Nanobody variants against a Lentzea polyketide cyclase family protein

The target is the polyketide cyclase / dehydrase and lipid transport protein from Lentzea.

Target sequence: MTRSRSMPADAEAVFDVVSDLDNMTTWLPDAVEVELSGPNLIRLWFPGRHTDVDVERRVTVDWDRLRITWGSETTTSCSGTLQVLRLTPGRSAVSVRLTGPRGASVSSVEAWVEAALDALQTVVDAESRTKQAVHQPAR

Starting nanobody, numbered sequentially along the chain: QLQLVESGGGLVQAGGSMRLSCAASGTVNIFLSGWHRQAPGKQRELVAKIVDTVTYYDDSVKGRFTISRDNTKNTVYLQMNSLKVEDTAVYYCAALDEDDDDVEYWGQGTQVTVSS

All structures and binding changes described here are computed predictions, not experimental observations.

The first round makes Lys49Ile + Val54Gln in CDR2 of the starting nanobody, and predicted binding is much weaker. In the parent, Lys49 hydrogen bonds to the backbone of target Arg86 and Leu87, while Val54 rests against the target strand from Ser4 to Ser6. Isoleucine cannot make those side-chain hydrogen bonds, and glutamine is longer and more polar than valine. Either could matter, but the variant has no reliable modelled pose to tell them apart.

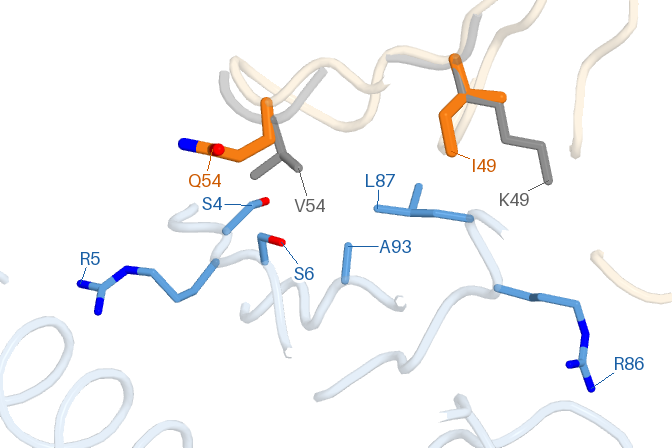
Lys49Ile + Val54Gln is laid onto the parent's pose, with old side chains gray, new ones orange, and target residues including Ser4, Arg86 and Leu87 blue. Here and below, any dashes link polar atoms that lie close in one sampled model; a bond that most other predictions lack is treated as absent in the text.

Phe31Pro + Asp52Glu, also made on the starting design, is predicted to impair binding severely. The parent's Phe31, in CDR1, covers target Gln83, Leu85 and Ser95, and its Asp52 hydrogen bonds to both the backbone and side chain of target Ser4. The variant cannot be placed with confidence. Proline may distort CDR1, or the extra methylene of glutamate may carry the carboxylate past the serine.

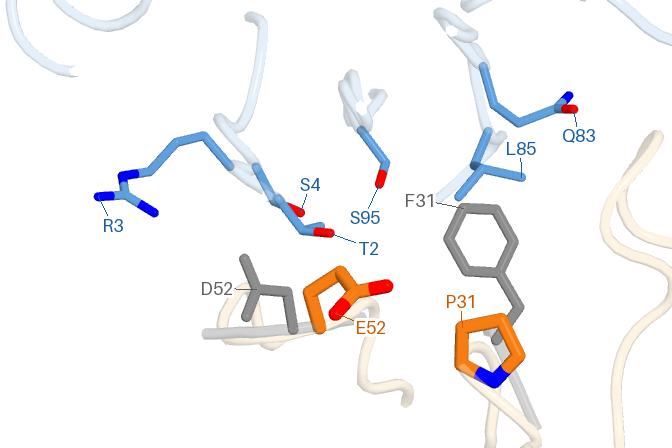
Phe31Pro + Asp52Glu is shown with target Ser4, Gln83, Leu85 and Ser95.

With Asp101Pro + Asp102Asn in CDR3, predicted affinity is much higher. Asp101 gives up salt bridges to target Arg65 and Arg67 and a hydrogen bond to Gln83, and the proline instead packs against Arg65. Binder position 102 trades its salt bridge with Arg65 for hydrogen bonds to the side chain and backbone of target Asp64, an acidic loop residue that should suit a neutral amide better than another carboxylate. The target arginines still find partners, as binder Asp100 now pairs with Arg65 and Asp99 makes a backbone hydrogen bond to Arg67. This very acidic CDR3 may simply have had charge to spare. The variant becomes the parent.

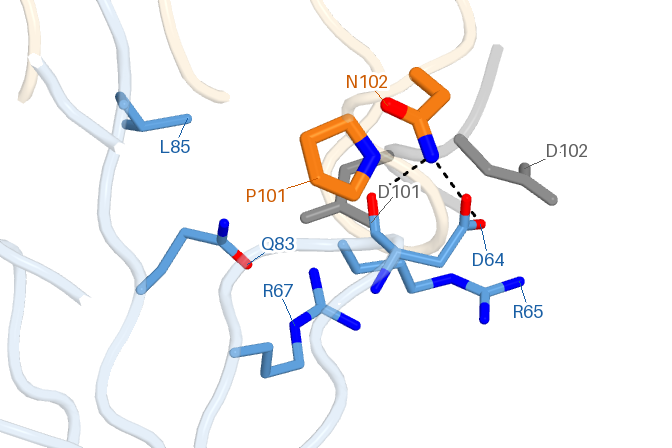
Asp101Pro + Asp102Asn is shown with target Asp64, Arg65, Arg67 and Gln83.

On this new parent, Phe31Ser + Asp100Leu leaves predicted binding about the same. Ser31 only grazes target Leu85, Leu100 cannot keep the salt bridge to target Arg65, and the hydrogen bonds from binder Asp99 and Asn102 disappear. Binder Pro101 adds packing against target Arg67 and Gln83, which may compensate, though the contacts do not fully explain why so many losses are tolerated. Neither replacement is kept.

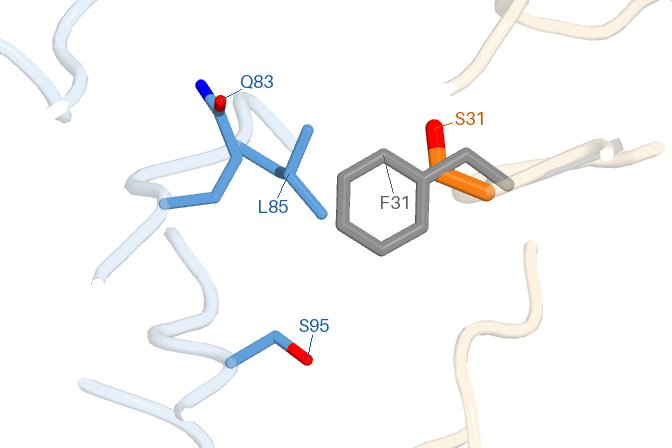
Phe31Ser is shown beside target Gln83, Leu85 and Ser95.

Phe31Ser + Leu32Ile is predicted to diminish binding greatly. Ser31 now makes no lasting contact, while Ile32 packs against target Leu85, which the leucine only brushed. Some contacts form elsewhere, but three hydrogen bonds involving backbone go: binder Lys49 to target Leu87, Asp52 to target Ser4, and Glu98 to target Arg67. Because the serine is tolerated in the previous round, suspicion falls on the beta-branched Ile32 or on the combination, which may change how the nanobody sits.

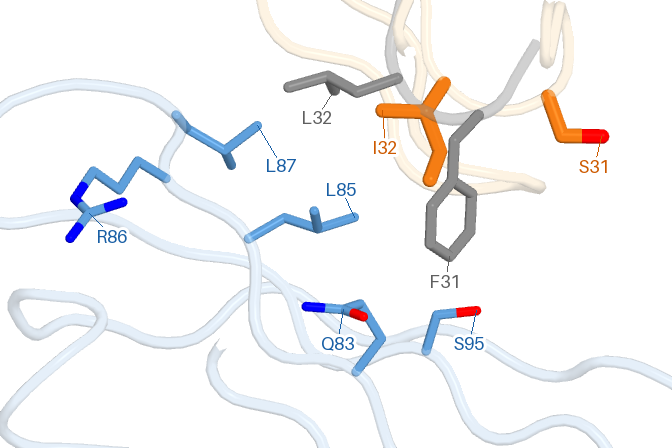
Phe31Ser + Leu32Ile is shown with target Gln83, Leu85, Arg86 and Leu87.

The next round makes Phe31Ile + Pro101Val, which is predicted to improve binding. Ile31 keeps the packing against target Gln83 and Leu85, though it no longer reaches Ser95. Val101 retains contact with target Arg65 and adds Gln83. Elsewhere, binder Val51 gains target Ala93, while Asp99 loses its backbone hydrogen bond. Compact aliphatic side chains plausibly fit well around the target's Gln83 and Leu85, although the gain cannot be assigned to either replacement alone. Both are carried forward into the new parent.

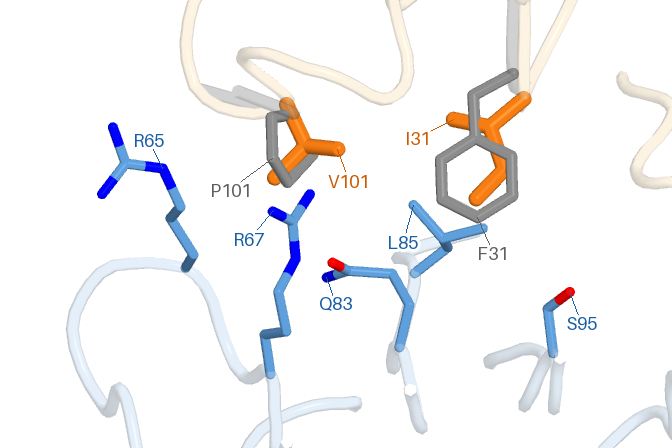
Phe31Ile + Pro101Val is shown with target Arg65, Gln83, Leu85 and Ser95.

Predicted affinity is far lower for Leu96Ile + Val101His. Binder position 96 makes only glancing contact with target Leu85 as either residue. His101 lies against target Gln83 and Leu85 and no longer packs against Arg65. At the same time, binder Ile31 loses target Gln83, and Glu98 loses both its backbone hydrogen bond to target Arg67 and its salt bridge to Arg97. The ring may be crowding its neighbours out of position.

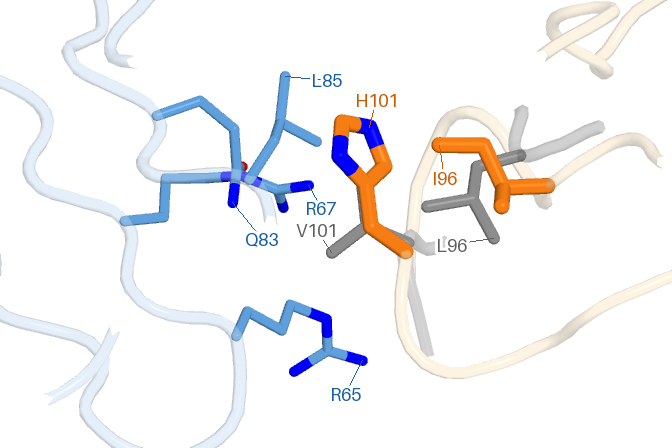
Leu96Ile + Val101His is shown with target Arg65, Arg67, Gln83 and Leu85.

Ile31Leu + Val54Gln is predicted to impair binding heavily, and no dependable complex emerges. The replacements alter two of the parent's packing sites, one on target Gln83 and Leu85 and the other on Ser4 to Ser6. Val54Gln has now accompanied a large loss with two different partners, suggesting that a long polar side chain fits poorly against that strand, although it is never tested alone.

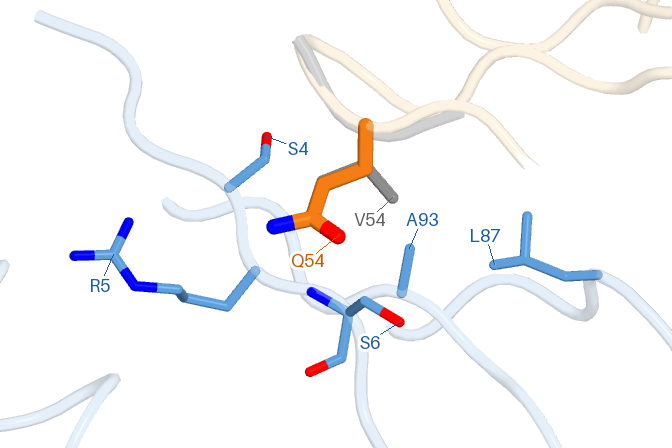
Val54Gln is laid onto the parent's pose near target Ser4, Arg5 and Ser6.

For Leu96Ile + Val101Tyr, predicted binding is far weaker than the parent's. Like histidine, Tyr101 leaves target Arg65 and lies on Gln83 and Leu85, and binder Ile31 loses its packing against both. New hydrogen bonds from binder Asp99 to target Arg67 and from Asn102 to target Arg86 do not make up the difference. A ring at 101 seems to compete with CDR1 for the same patch, but both ring variants also carry Ile96, which could share the blame.

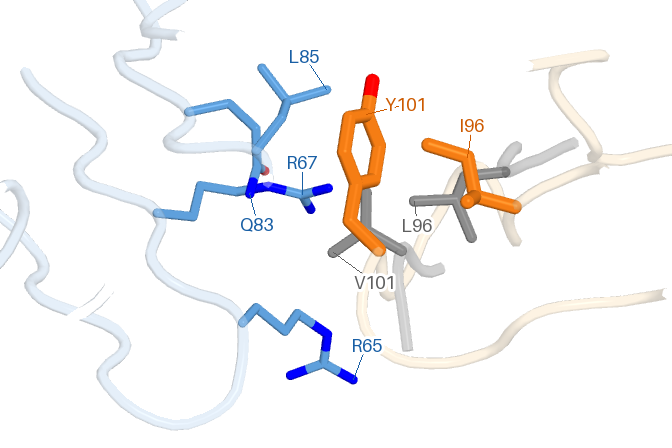
Leu96Ile + Val101Tyr is shown with target Arg65, Arg67, Gln83 and Leu85.

Asp52Glu + Leu96Glu is predicted to diminish binding sharply, leaving no trustworthy pose. The parent's Asp52 packs against and hydrogen bonds to target Ser4. This second large loss with glutamate hints that length matters there even when charge is preserved. Glu96 also puts a charge where the leucine skims hydrophobic target Leu85, so the cause remains uncertain.

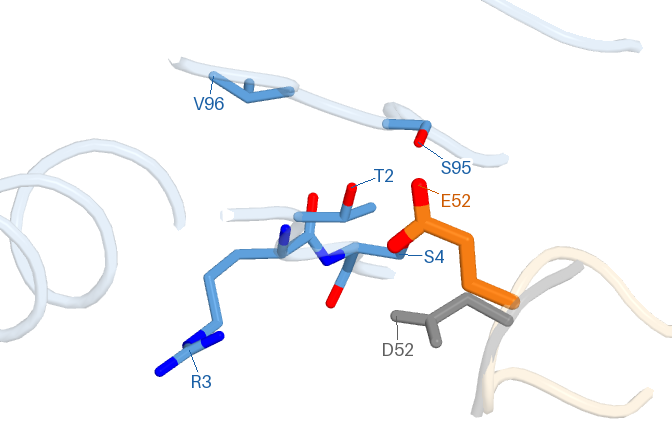
Asp52Glu is laid onto the parent's pose near target Thr2, Arg3, Ser4 and Ser95.

With Lys49Ile + Val51Ile, predicted affinity is lower. Ile49 still packs against target Leu87, but the hydrogen bonds to the backbone of Arg86 and Leu87 go with the lysine's amino group. Ile51 keeps target Leu85 and, despite being larger, loses Ala93. A likely reading is that exposed backbone on this target strand favors a hydrogen bond donor, for which hydrophobic contact is a poor substitute.

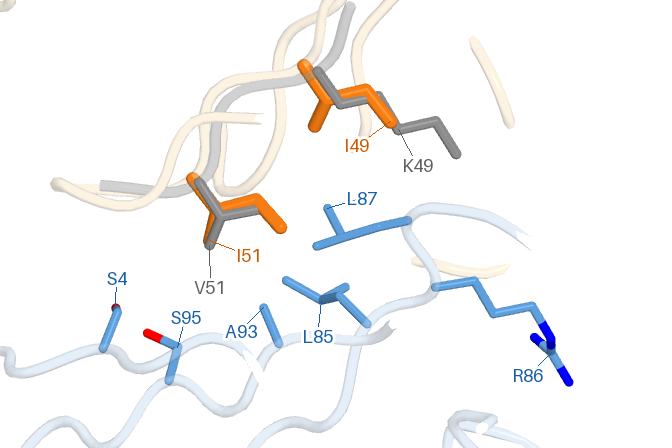
Lys49Ile + Val51Ile is shown with target Leu85, Arg86, Leu87 and Ala93.

Val28Phe + Ser33Asp, in CDR1, leaves predicted affinity essentially unchanged. Neither position holds a consistent contact with the target before or after, which probably explains why added bulk and charge make so little difference. Binder Asp52 picks up packing against target Thr2 without evident benefit, and the parent stays.

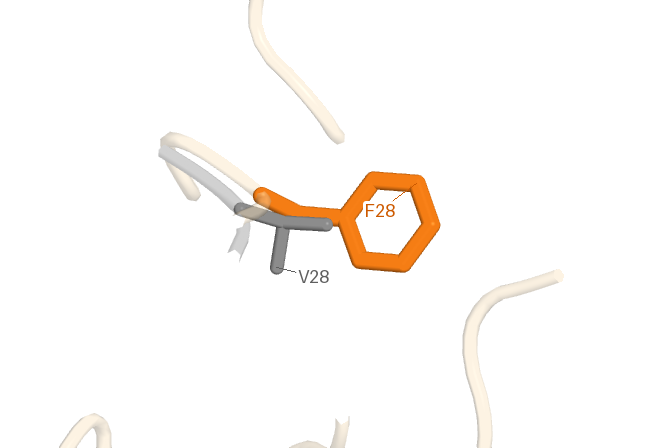
Val28Phe is shown with no target residue close enough to draw.

Predicted binding is weaker with Ile31Arg + Leu32Ile. Arg31 exchanges packing against target Gln83 and Leu85 for a hydrogen bond to Ser95, and brings its positive charge close to target Arg97. Ile32 again packs against target Leu85, and again binder Lys49 loses its hydrogen bond to the backbone of target Leu87. Binder Val51 also loses target Ala93. Charge repulsion, a disturbed CDR2, or both may outweigh the contacts that CDR3 gains.

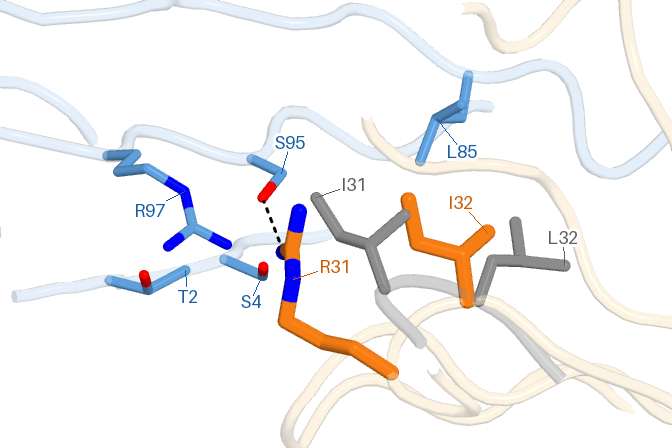
Ile31Arg + Leu32Ile is shown with the parent laid onto the variant's pose, near target Leu85, Ser95 and Arg97.

Glu98Asp + Asp99Tyr makes no appreciable difference to predicted binding. Asp98 preserves the backbone hydrogen bond to target Arg67 and the salt bridge to Arg97, and adds a salt bridge to Arg67. Tyr99 only brushes target Arg65 and Arg67. Either acid appears to serve at binder position 98, and the replacements are not carried forward.

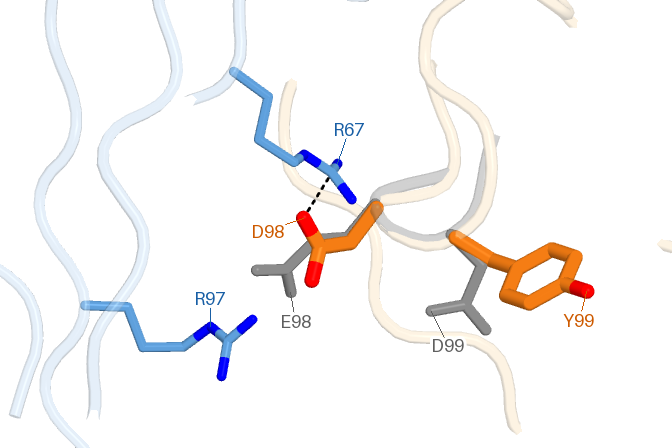
Glu98Asp + Asp99Tyr is shown with target Arg67 and Arg97.

Tyr56Phe + Val101Thr is predicted to impair binding greatly, and the variant finds no convincing placement. The parent's Tyr56 lies against target Leu87, Thr88 and Arg91, and its Val101 against target Arg65 and Gln83. One replacement removes a hydroxyl, and the other introduces one at a packing site. Both nearly preserve shape, and the parent's contacts do not explain so large a loss.

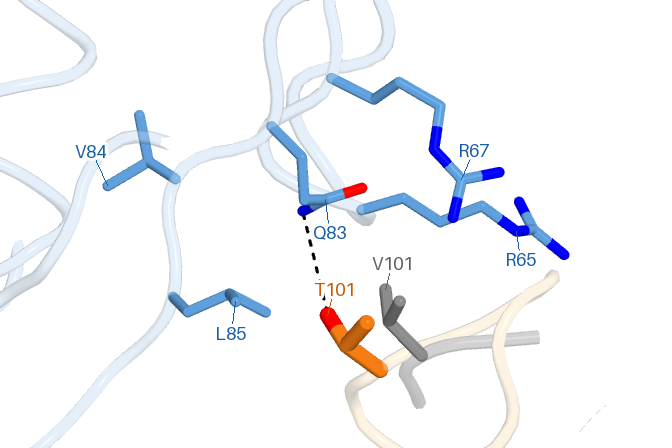
Val101Thr is shown with target Arg65, Arg67, Gln83 and Leu85.

The best design overall is the start with Phe31Ile + Asp101Val + Asp102Asn. Its predicted binding is much stronger than that of the starting nanobody, and its interface is modelled with confidence.

Its sequence is: QLQLVESGGGLVQAGGSMRLSCAASGTVNIILSGWHRQAPGKQRELVAKIVDTVTYYDDSVKGRFTISRDNTKNTVYLQMNSLKVEDTAVYYCAALDEDDVNVEYWGQGTQVTVSS

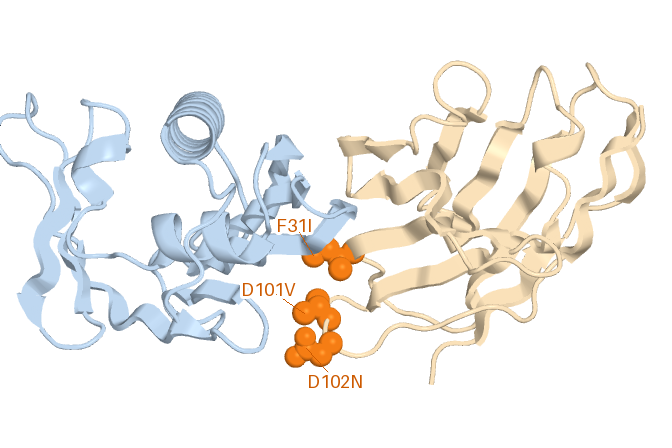
The whole complex shows the target in pale blue and the binder in pale orange, with the side chains from Phe31Ile + Asp101Val + Asp102Asn as orange spheres.

Since replacements come in pairs, preferences at single positions are inferences. The predictions favor compact hydrophobic side chains around target Gln83 and Leu85, supplied by binder Ile31, Val51 and Val101, though position 31 can tolerate serine in at least one setting. In CDR2 they favor keeping Lys49 as a donor to the backbone of target Arg86 and Leu87, the short Asp52 at target Ser4, the small Val54 along that same strand, and Tyr56 against target Leu87, Thr88 and Arg91. In CDR3 they favor selectively placed charge over a uniformly acidic loop, with an acid at 98 facing target Arg97 and a neutral amide at 102 facing target Asp64.

The predictions argue against an aromatic ring at binder position 101, a positive charge or proline at 31, longer side chains at 52 and 54, and loss of the donor at 49. Isoleucine at 32 or 51, replacement of Leu96, and Tyr56Phe + Val101Thr also appear only in variants with weaker predicted binding, so even conservative-looking changes at these positions deserve caution.